Stepwise changes to a minibinder for a Eubacteriales heme-binding protein

The target is a heme-binding protein from Eubacteriales.

Target sequence: MDEQLICRAVEQAVREAGMAVMTLEKAKRLIDKVEKKAEEMGVRAIIAVANTAARPVAVHCMDNAYIASFDIALNKAYTSAGLKMSTAKLSELAGPGQPLYGIQHTNEGKIVIFGGGEVLKINGKIAGALGVSGGTLEQDTFLAAYGKEVFEQGV

Starting binder sequence: SIKGHLKAIQKRGNKQLKKLLKKLKKAGFTKKELKLVKRLAKKWQKDHLAETKARFEAIEDNGGSAEDIADEAAAALNIVDFAYSFMEELLLN

Predicted structure:
């Protein structure tokens, strides 16, 4: 590979790395897409995006979403960012007789052991997490997986 | 601490660069090509650390907390990981 191509590749890589970090703009675009899907499904959700430090970047509360869904959505994003797995996957590990039984009582009770939290990746690296709460367990799980899919496709 | 965060970011970059150079060597990059990649990546890391330090200082000057600094440090580490992931992809196709 000639030297000019190497220089361009390195310059492009570092430029794209700066653009790949979870920003407020990216979080808002992601949340808008998840909201639209929730509306199509008749779900009133609270949708939270966290960065790699598990801190909230943006939270949208759809009108008439359950008040309890606010903390739950935030905690789903917190859980997925902090444990680097979906909350649905964590639920498989946290049941009676499983290795992480009781984990929901740690971290001041913020660990959520049911679906609706997802890890968000760019090029195989974690960029943040998404939490969705407001529908049934199945609806929240689907919406979080949908959000993960659209985020990882470049939205 | 700011010094501790900067040291962690530098250590992460050095580790990722070593890993990248090993992969490029295995893929048939010459000594001259490896030296160029190393030089470009080290220059970028130095600039990234300086920019990150300036952002930490701005956060403190504006009354930011230790948690605000830690959030910025996590973002700076994330940038390092993405930079080396994209370098690998673009250099190896």

Every structure and outcome here is a computed prediction, and none is a laboratory measurement.

Step 1 makes Phe82Tyr and Leu90Asn in the binder's third helix. Phe82 rests against the target's Ala17, Ala20, Ile122, Lys125 and Ala127, and Leu90 against its Ala9, Gln12 and Ala13. The variant's affinity is estimated to be higher than that of the starting design, and it becomes the incumbent. Tyr82 stays against Ala17, Ala20 and Lys125 and hydrogen-bonds to the target's Ile126 backbone, a bond that binder Asn78 gives up. Asn90 hydrogen-bonds to the target's Glu16 and Ala9 backbone, and binder Ser85 gains a bond to Lys125. The new polar contacts plausibly help, though neither change can be credited alone.

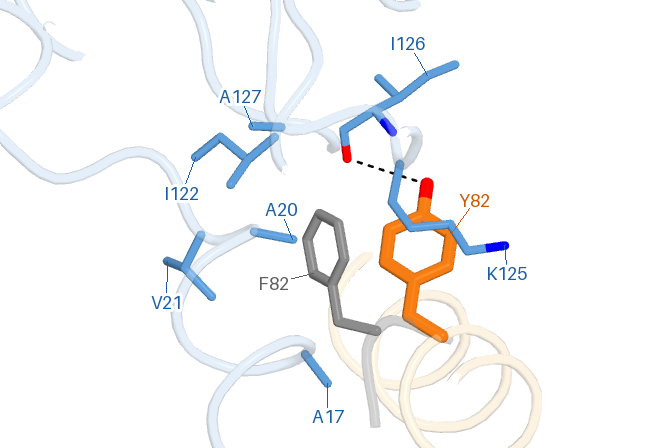
Phe82Tyr, with the old side chain in gray, the new one in orange, and target residues including Ala17, Ala20, Lys125 and Ile126 in blue. Each close-up shows one of several predicted models, with close polar atoms joined by dashes; a bond that most other predictions lack is treated as absent in the text.

Step 2 makes Leu36Arg in the second helix and Ser85Thr in the third. Leu36 lies against the target's Glu3 and Ile6, and Ser85 has its bond to Lys125. The predicted interaction is weakened, so the incumbent stays. Arg36 forms a salt bridge with Glu3 but leaves Ile6, and Thr85 makes no lasting contact. The new charge pair apparently does not repay the lost packing and hydrogen bond.

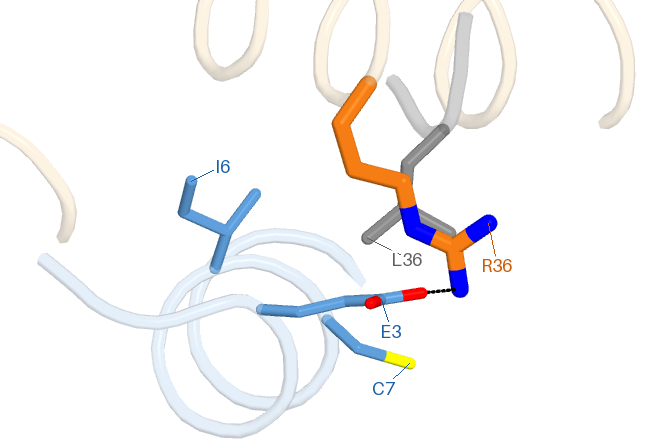
Leu36Arg beside the target's Glu3, Ile6 and Cys7.

Step 3 makes Ala74Ser in the third helix, where the alanine has no consistent contact with the target in the incumbent. In terms of modelled binding, this is neither a gain nor a loss, and the alanine is kept. The serine finds no partner either, which probably explains why its hydroxyl makes little difference.

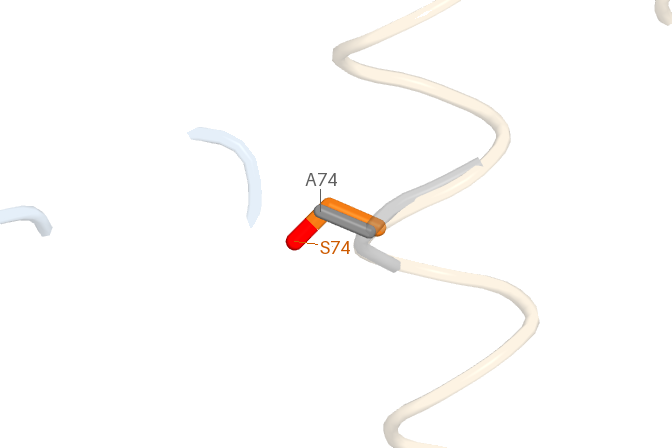
Ala74Ser, with no target residue near enough to be drawn.

Step 4 makes Phe86Pro in the third helix. The phenylalanine spans the target's helical Ala13, Glu16 and Ala17 and reaches Asn123 and Lys125. The variant is predicted to engage the target less strongly than the incumbent does, and is dropped. Pro86 touches only Ala13. Losing the broad ring is the likely cost, and proline, which lacks a backbone amide hydrogen, may also strain the helix.

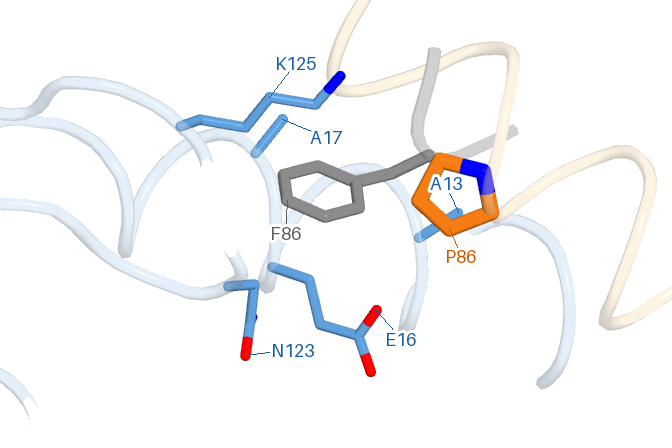
Phe86Pro among the target's Ala13, Glu16, Ala17, Asn123 and Lys125.

Step 5 makes Glu33Val and Val37Phe in the second helix. Glu33 hydrogen-bonds to the target's Met1 backbone and leans on Ile6, which Val37 only grazes. Honestly, the mutant looks like a large step backward in the prediction, and the incumbent stands. The variant has no reliably placed position on the target, so its contacts cannot be read. A valine side chain cannot hydrogen-bond and phenylalanine might crowd Ile6, but both explanations are guesses.

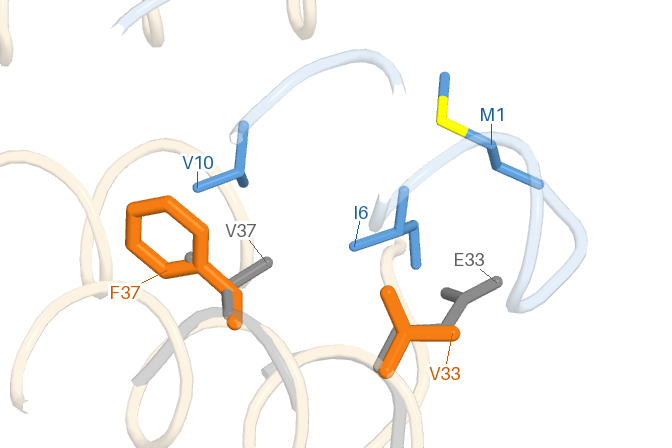
Glu33Val and Val37Phe, laid onto the earlier design's pose, near the target's Met1, Ile6 and Val10.

Step 6 makes Asp68Gln and Leu91Ile in the third helix. Asp68 forms a salt bridge with the target's Arg55, and Leu91 sits against its Ile6 and Ala9. With these changes, computed binding appears unaffected, and neither is kept. Gln68 holds no regular contact, and Ile91 just brushes Met1, Ala9 and Val10. The salt bridge and the leucine's packing seem to contribute little here.

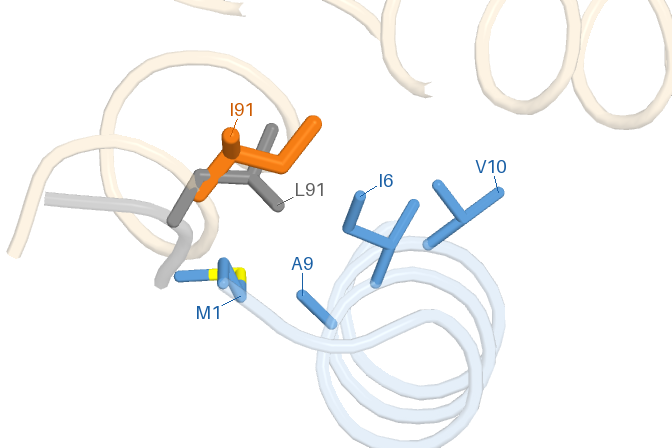
Leu91Ile near the target's Met1, Ile6, Ala9 and Val10.

Step 7 makes Asp71Ala in the third helix. In the incumbent, the aspartate lies against the target's Arg55 without forming a salt bridge. The variant's affinity is estimated to be higher, and it becomes the new incumbent. Ala71 touches the same arginine, so the contacts do not explain the gain. Alanine may help by favoring the helix, or by sparing a carboxylate the cost of shedding water at the interface.

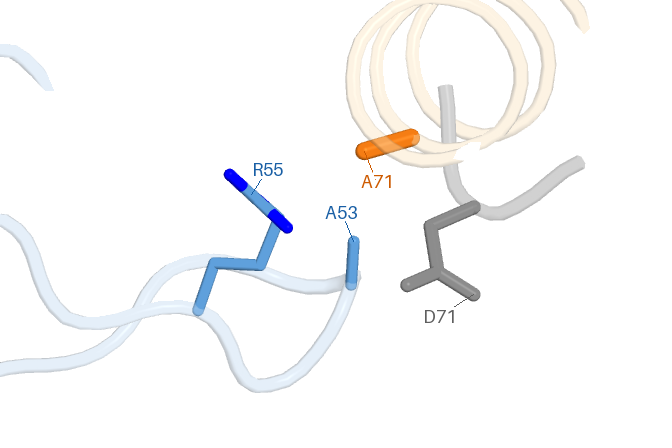
Asp71Ala beside the target's Ala53 and Arg55.

Step 8 makes Leu40Phe in the second helix and Tyr82Glu in the third. Leu40 covers the target's Ile6, Cys7 and Val10, while Tyr82 lies on Ala17, Ala20 and Lys125 and bonds to the Ile126 backbone. The predicted interaction is greatly weakened, and both changes are discarded. Phe40 keeps the leucine's partners and adds Glu3. Glu82 forms a salt bridge with Lys125 but loses Ala20 and Ile126. Binder Asn78, Ile79 and Ser85 also lose their respective contacts with the target's Thr52, Val21 and Lys125. The losses cluster around position 82, which suggests the missing ring is responsible, although this step cannot separate the changes.

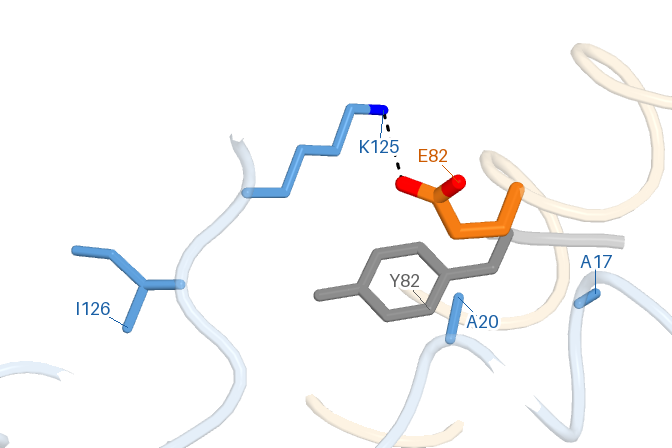
Tyr82Glu among the target's Ala17, Ala20, Lys125 and Ile126.

Step 9 makes Glu33Gln, at the residue that bonds to the target's Met1 backbone and touches Ile6. For modelled binding, the change is neither a gain nor a loss, so glutamate stays. Gln33 reproduces both interactions, suggesting that they need a polar side chain of this length and do not depend on its charge.

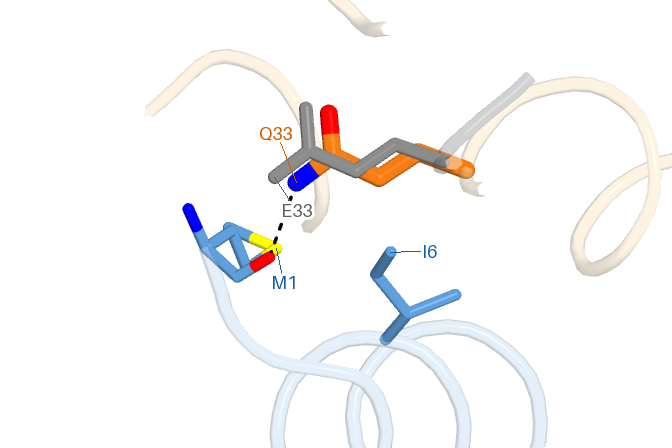
Glu33Gln beside the target's Met1 and Ile6.

Step 10 makes Phe86Asn, replacing the ring that stretches from the target's Ala13, Glu16 and Ala17 to Asn123 and Lys125. The variant is expected to engage the target less strongly than the incumbent, which remains. Asn86 contacts only Ala13 and hydrogen-bonds to its backbone, while binder Ala83 meets the target's Val14. As with proline, the smaller side chain probably leaves too much surface uncovered.

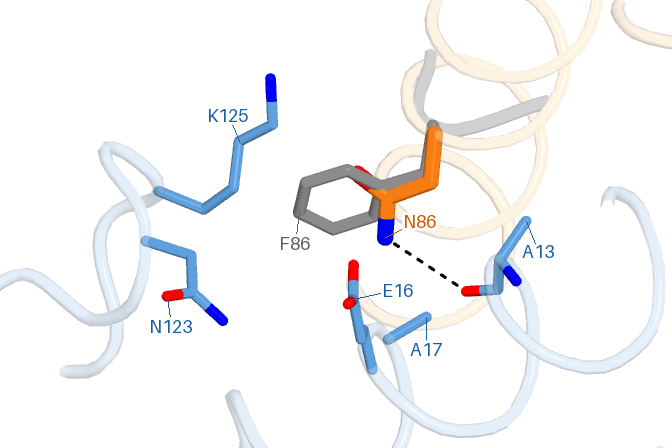
Phe86Asn with the target's Ala13, Glu16, Ala17, Asn123 and Lys125.

Step 11 makes Leu40Lys, where the leucine covers the target's Ile6, Cys7 and Val10. Honestly, the predicted result looks like a wash, and the leucine is retained. Lys40 loses Ile6 but keeps Cys7 and Val10 and forms a salt bridge with the target's Glu11, while binder Leu36 picks up Cys7. Lysine's long carbon chain likely supplies part of the packing, with its charged tip making up the difference.

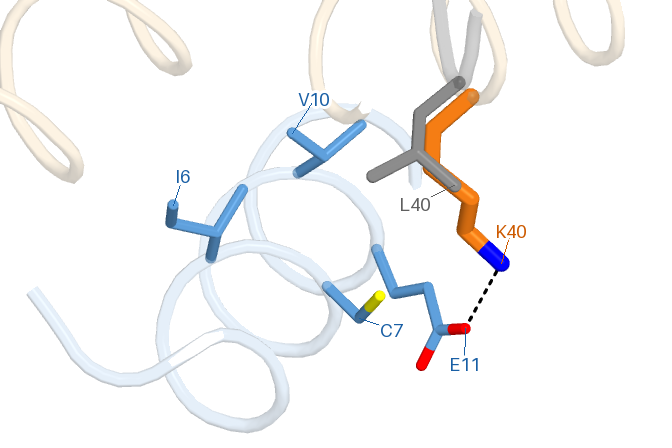
Leu40Lys beside the target's Ile6, Cys7, Val10 and Glu11.

Step 12 makes Leu91Ile alone, at the leucine resting on the target's Ile6 and Ala9. In its presence, computed binding appears unaffected, and the incumbent holds. Ile91 again only skims Met1, Ala9 and Val10. Close packing near this end of the helix seems to matter little, in agreement with step 6.

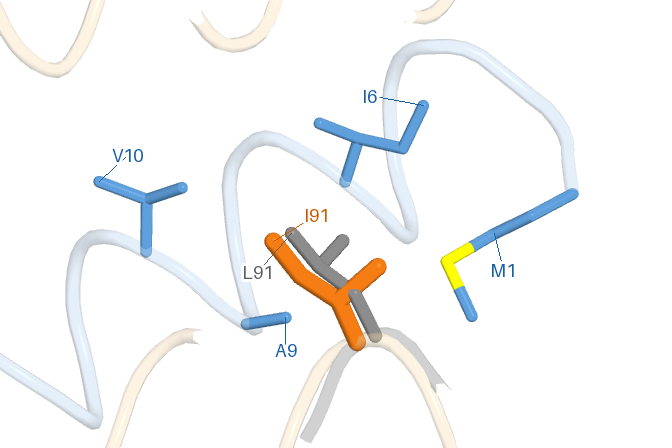
Leu91Ile with the target's Met1, Ile6, Ala9 and Val10.

Step 13 makes Tyr82Gln. The tyrosine contacts the target's Ala17, Ala20 and Lys125 and bonds to its Ile126 backbone. The variant's affinity is estimated to be far lower than the incumbent's, and it is set aside. Gln82 keeps Ala17 and Lys125 but loses Ala20 and the backbone bond. Binder Asn78 lets go of the target's Thr52, while Leu36 gains Cys7. A flexible polar chain apparently cannot fill the space between the target's helix and strand as a ring does. Losing the tyrosine could thus be enough to account for step 8.

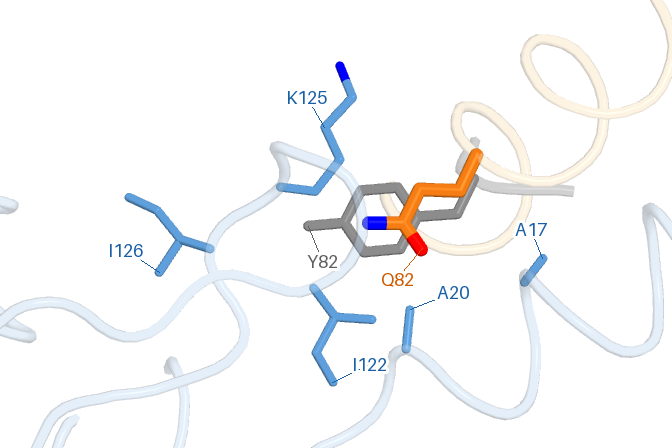
Tyr82Gln among the target's Ala17, Ala20, Ile122, Lys125 and Ile126.

Step 14 makes Tyr82Ser, replacing the same link from the target's Ala17 and Ala20 to Lys125 and Ile126. The modelled interaction is greatly weakened, so the tyrosine stays. Ser82 reaches only Ala17, and binder Phe86 loses the target's Asn123. Serine has a hydroxyl too, but presumably lacks both the reach to deliver it to Ile126 and the bulk to fill the site.

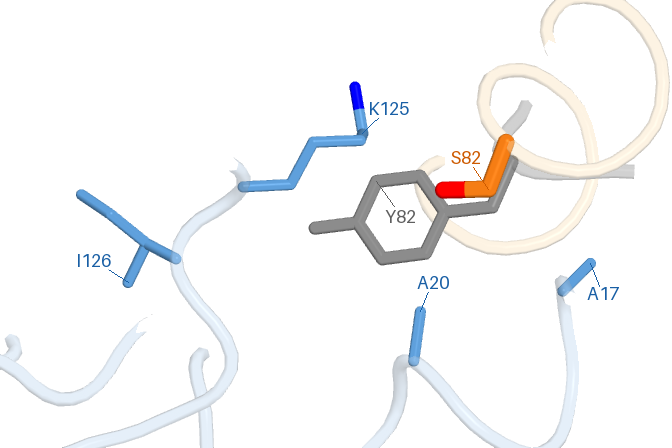
Tyr82Ser with the target's Ala17, Ala20, Lys125 and Ile126.

Step 15 makes Glu67Phe and Asp68Asn early in the third helix. Glu67 has only a glancing contact with the target's Arg55, and Asp68 forms a salt bridge with it. In terms of predicted binding, the pair is a step backward and is not carried on. Phe67 settles against Arg55, while Asn68 has no stable contact. Removing both negative charges near the arginine may be the cost. The lost salt bridge alone is a doubtful explanation, since step 6 gives it up with little effect.

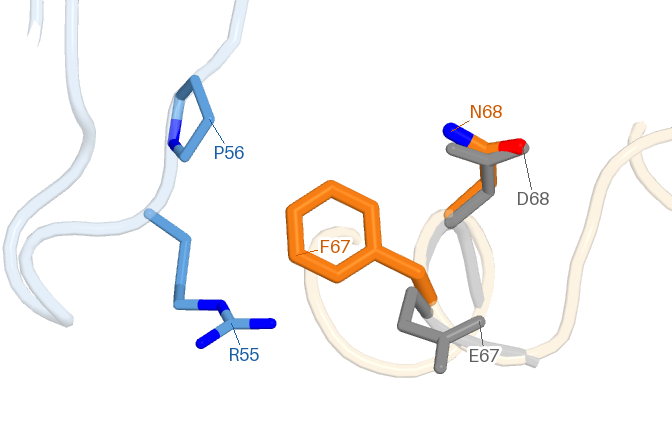
Glu67Phe and Asp68Asn near the target's Arg55 and Pro56, with the old binder laid onto the new pose.

Step 16 makes Ala75Ile in the third helix, where the alanine makes no sustained contact with the target. The variant is predicted to engage the target much more strongly than the incumbent does, and takes its place. Ile75 packs against Ala53 in a target loop, and the backbone of binder Glu67 gains a hydrogen bond to Arg55. The larger hydrophobic side chain probably fills a gap and seats this stretch of helix against the loop.

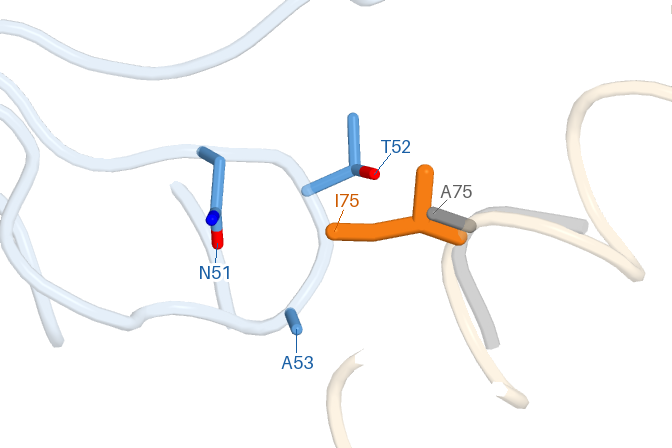
Ala75Ile beside the target's Asn51, Thr52 and Ala53.

Step 17 makes Phe86Glu, at the ring lying across the target's Ala13, Glu16, Ala17, Asn123 and Lys125. Honestly, this mutant looks like a step backward in the model, and the incumbent is kept. Glu86 retains Ala13 and forms a salt bridge with Lys125, but sits close to the like-charged Glu16. Binder Ala83 gains the target's Val14. Repulsion may contribute, though the loss of the ring's coverage is what all the replacements here share.

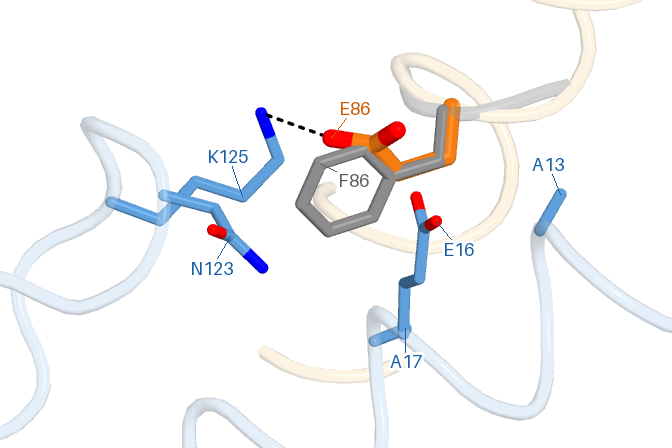
Phe86Glu among the target's Ala13, Glu16, Ala17, Asn123 and Lys125.

The best design overall comes from step 16 and carries Asp71Ala, Ala75Ile, Phe82Tyr and Leu90Asn. Its interface is confidently modelled, and it is predicted to bind far better than the starting design.

Final binder sequence: SIKGHLKAIQKRGNKQLKKLLKKLKKAGFTKKELKLVKRLAKKWQKDHLAETKARFEAIEDNGGSAEDIAAEAAIALNIVDYAYSFMEENLLN

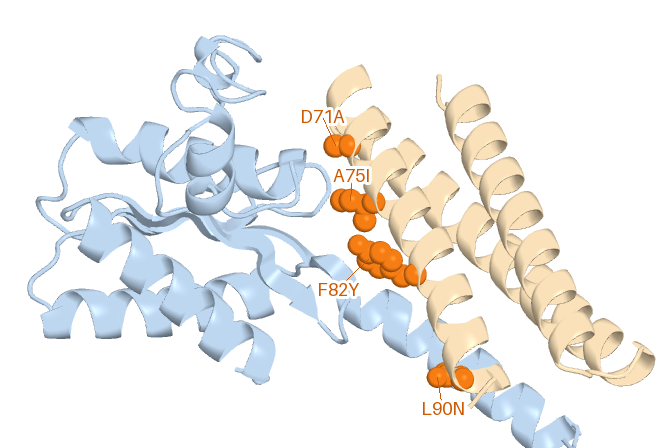
The whole final complex, with the target in pale blue, the binder in pale orange, and the side chains that differ from the start as orange spheres.

Against this target, the predictions favor aromatic rings at binder positions 82 and 86, bridging the target's Ala13 to Ala20 helical stretch and the segment around Lys125. Tyrosine at 82 also bonds to the Ile126 backbone, and phenylalanine suits 86. Along the target's Ala53 and Arg55 loop, they favor a hydrophobic isoleucine at binder position 75 and alanine over aspartate at 71. Binder Ser85 and Asn90 supply hydrogen bonds, though neither is tested alone.

Near the start of the target's chain, the models are more tolerant, accepting glutamate or glutamine at binder position 33, leucine or lysine at 40, and leucine or isoleucine at 91. They chiefly argue against small, polar or acidic replacements for either ring, even when a salt bridge results. They also disfavor the pairs Glu33Val with Val37Phe, Leu36Arg with Ser85Thr, and Glu67Phe with Asp68Asn, without showing which member of each is responsible.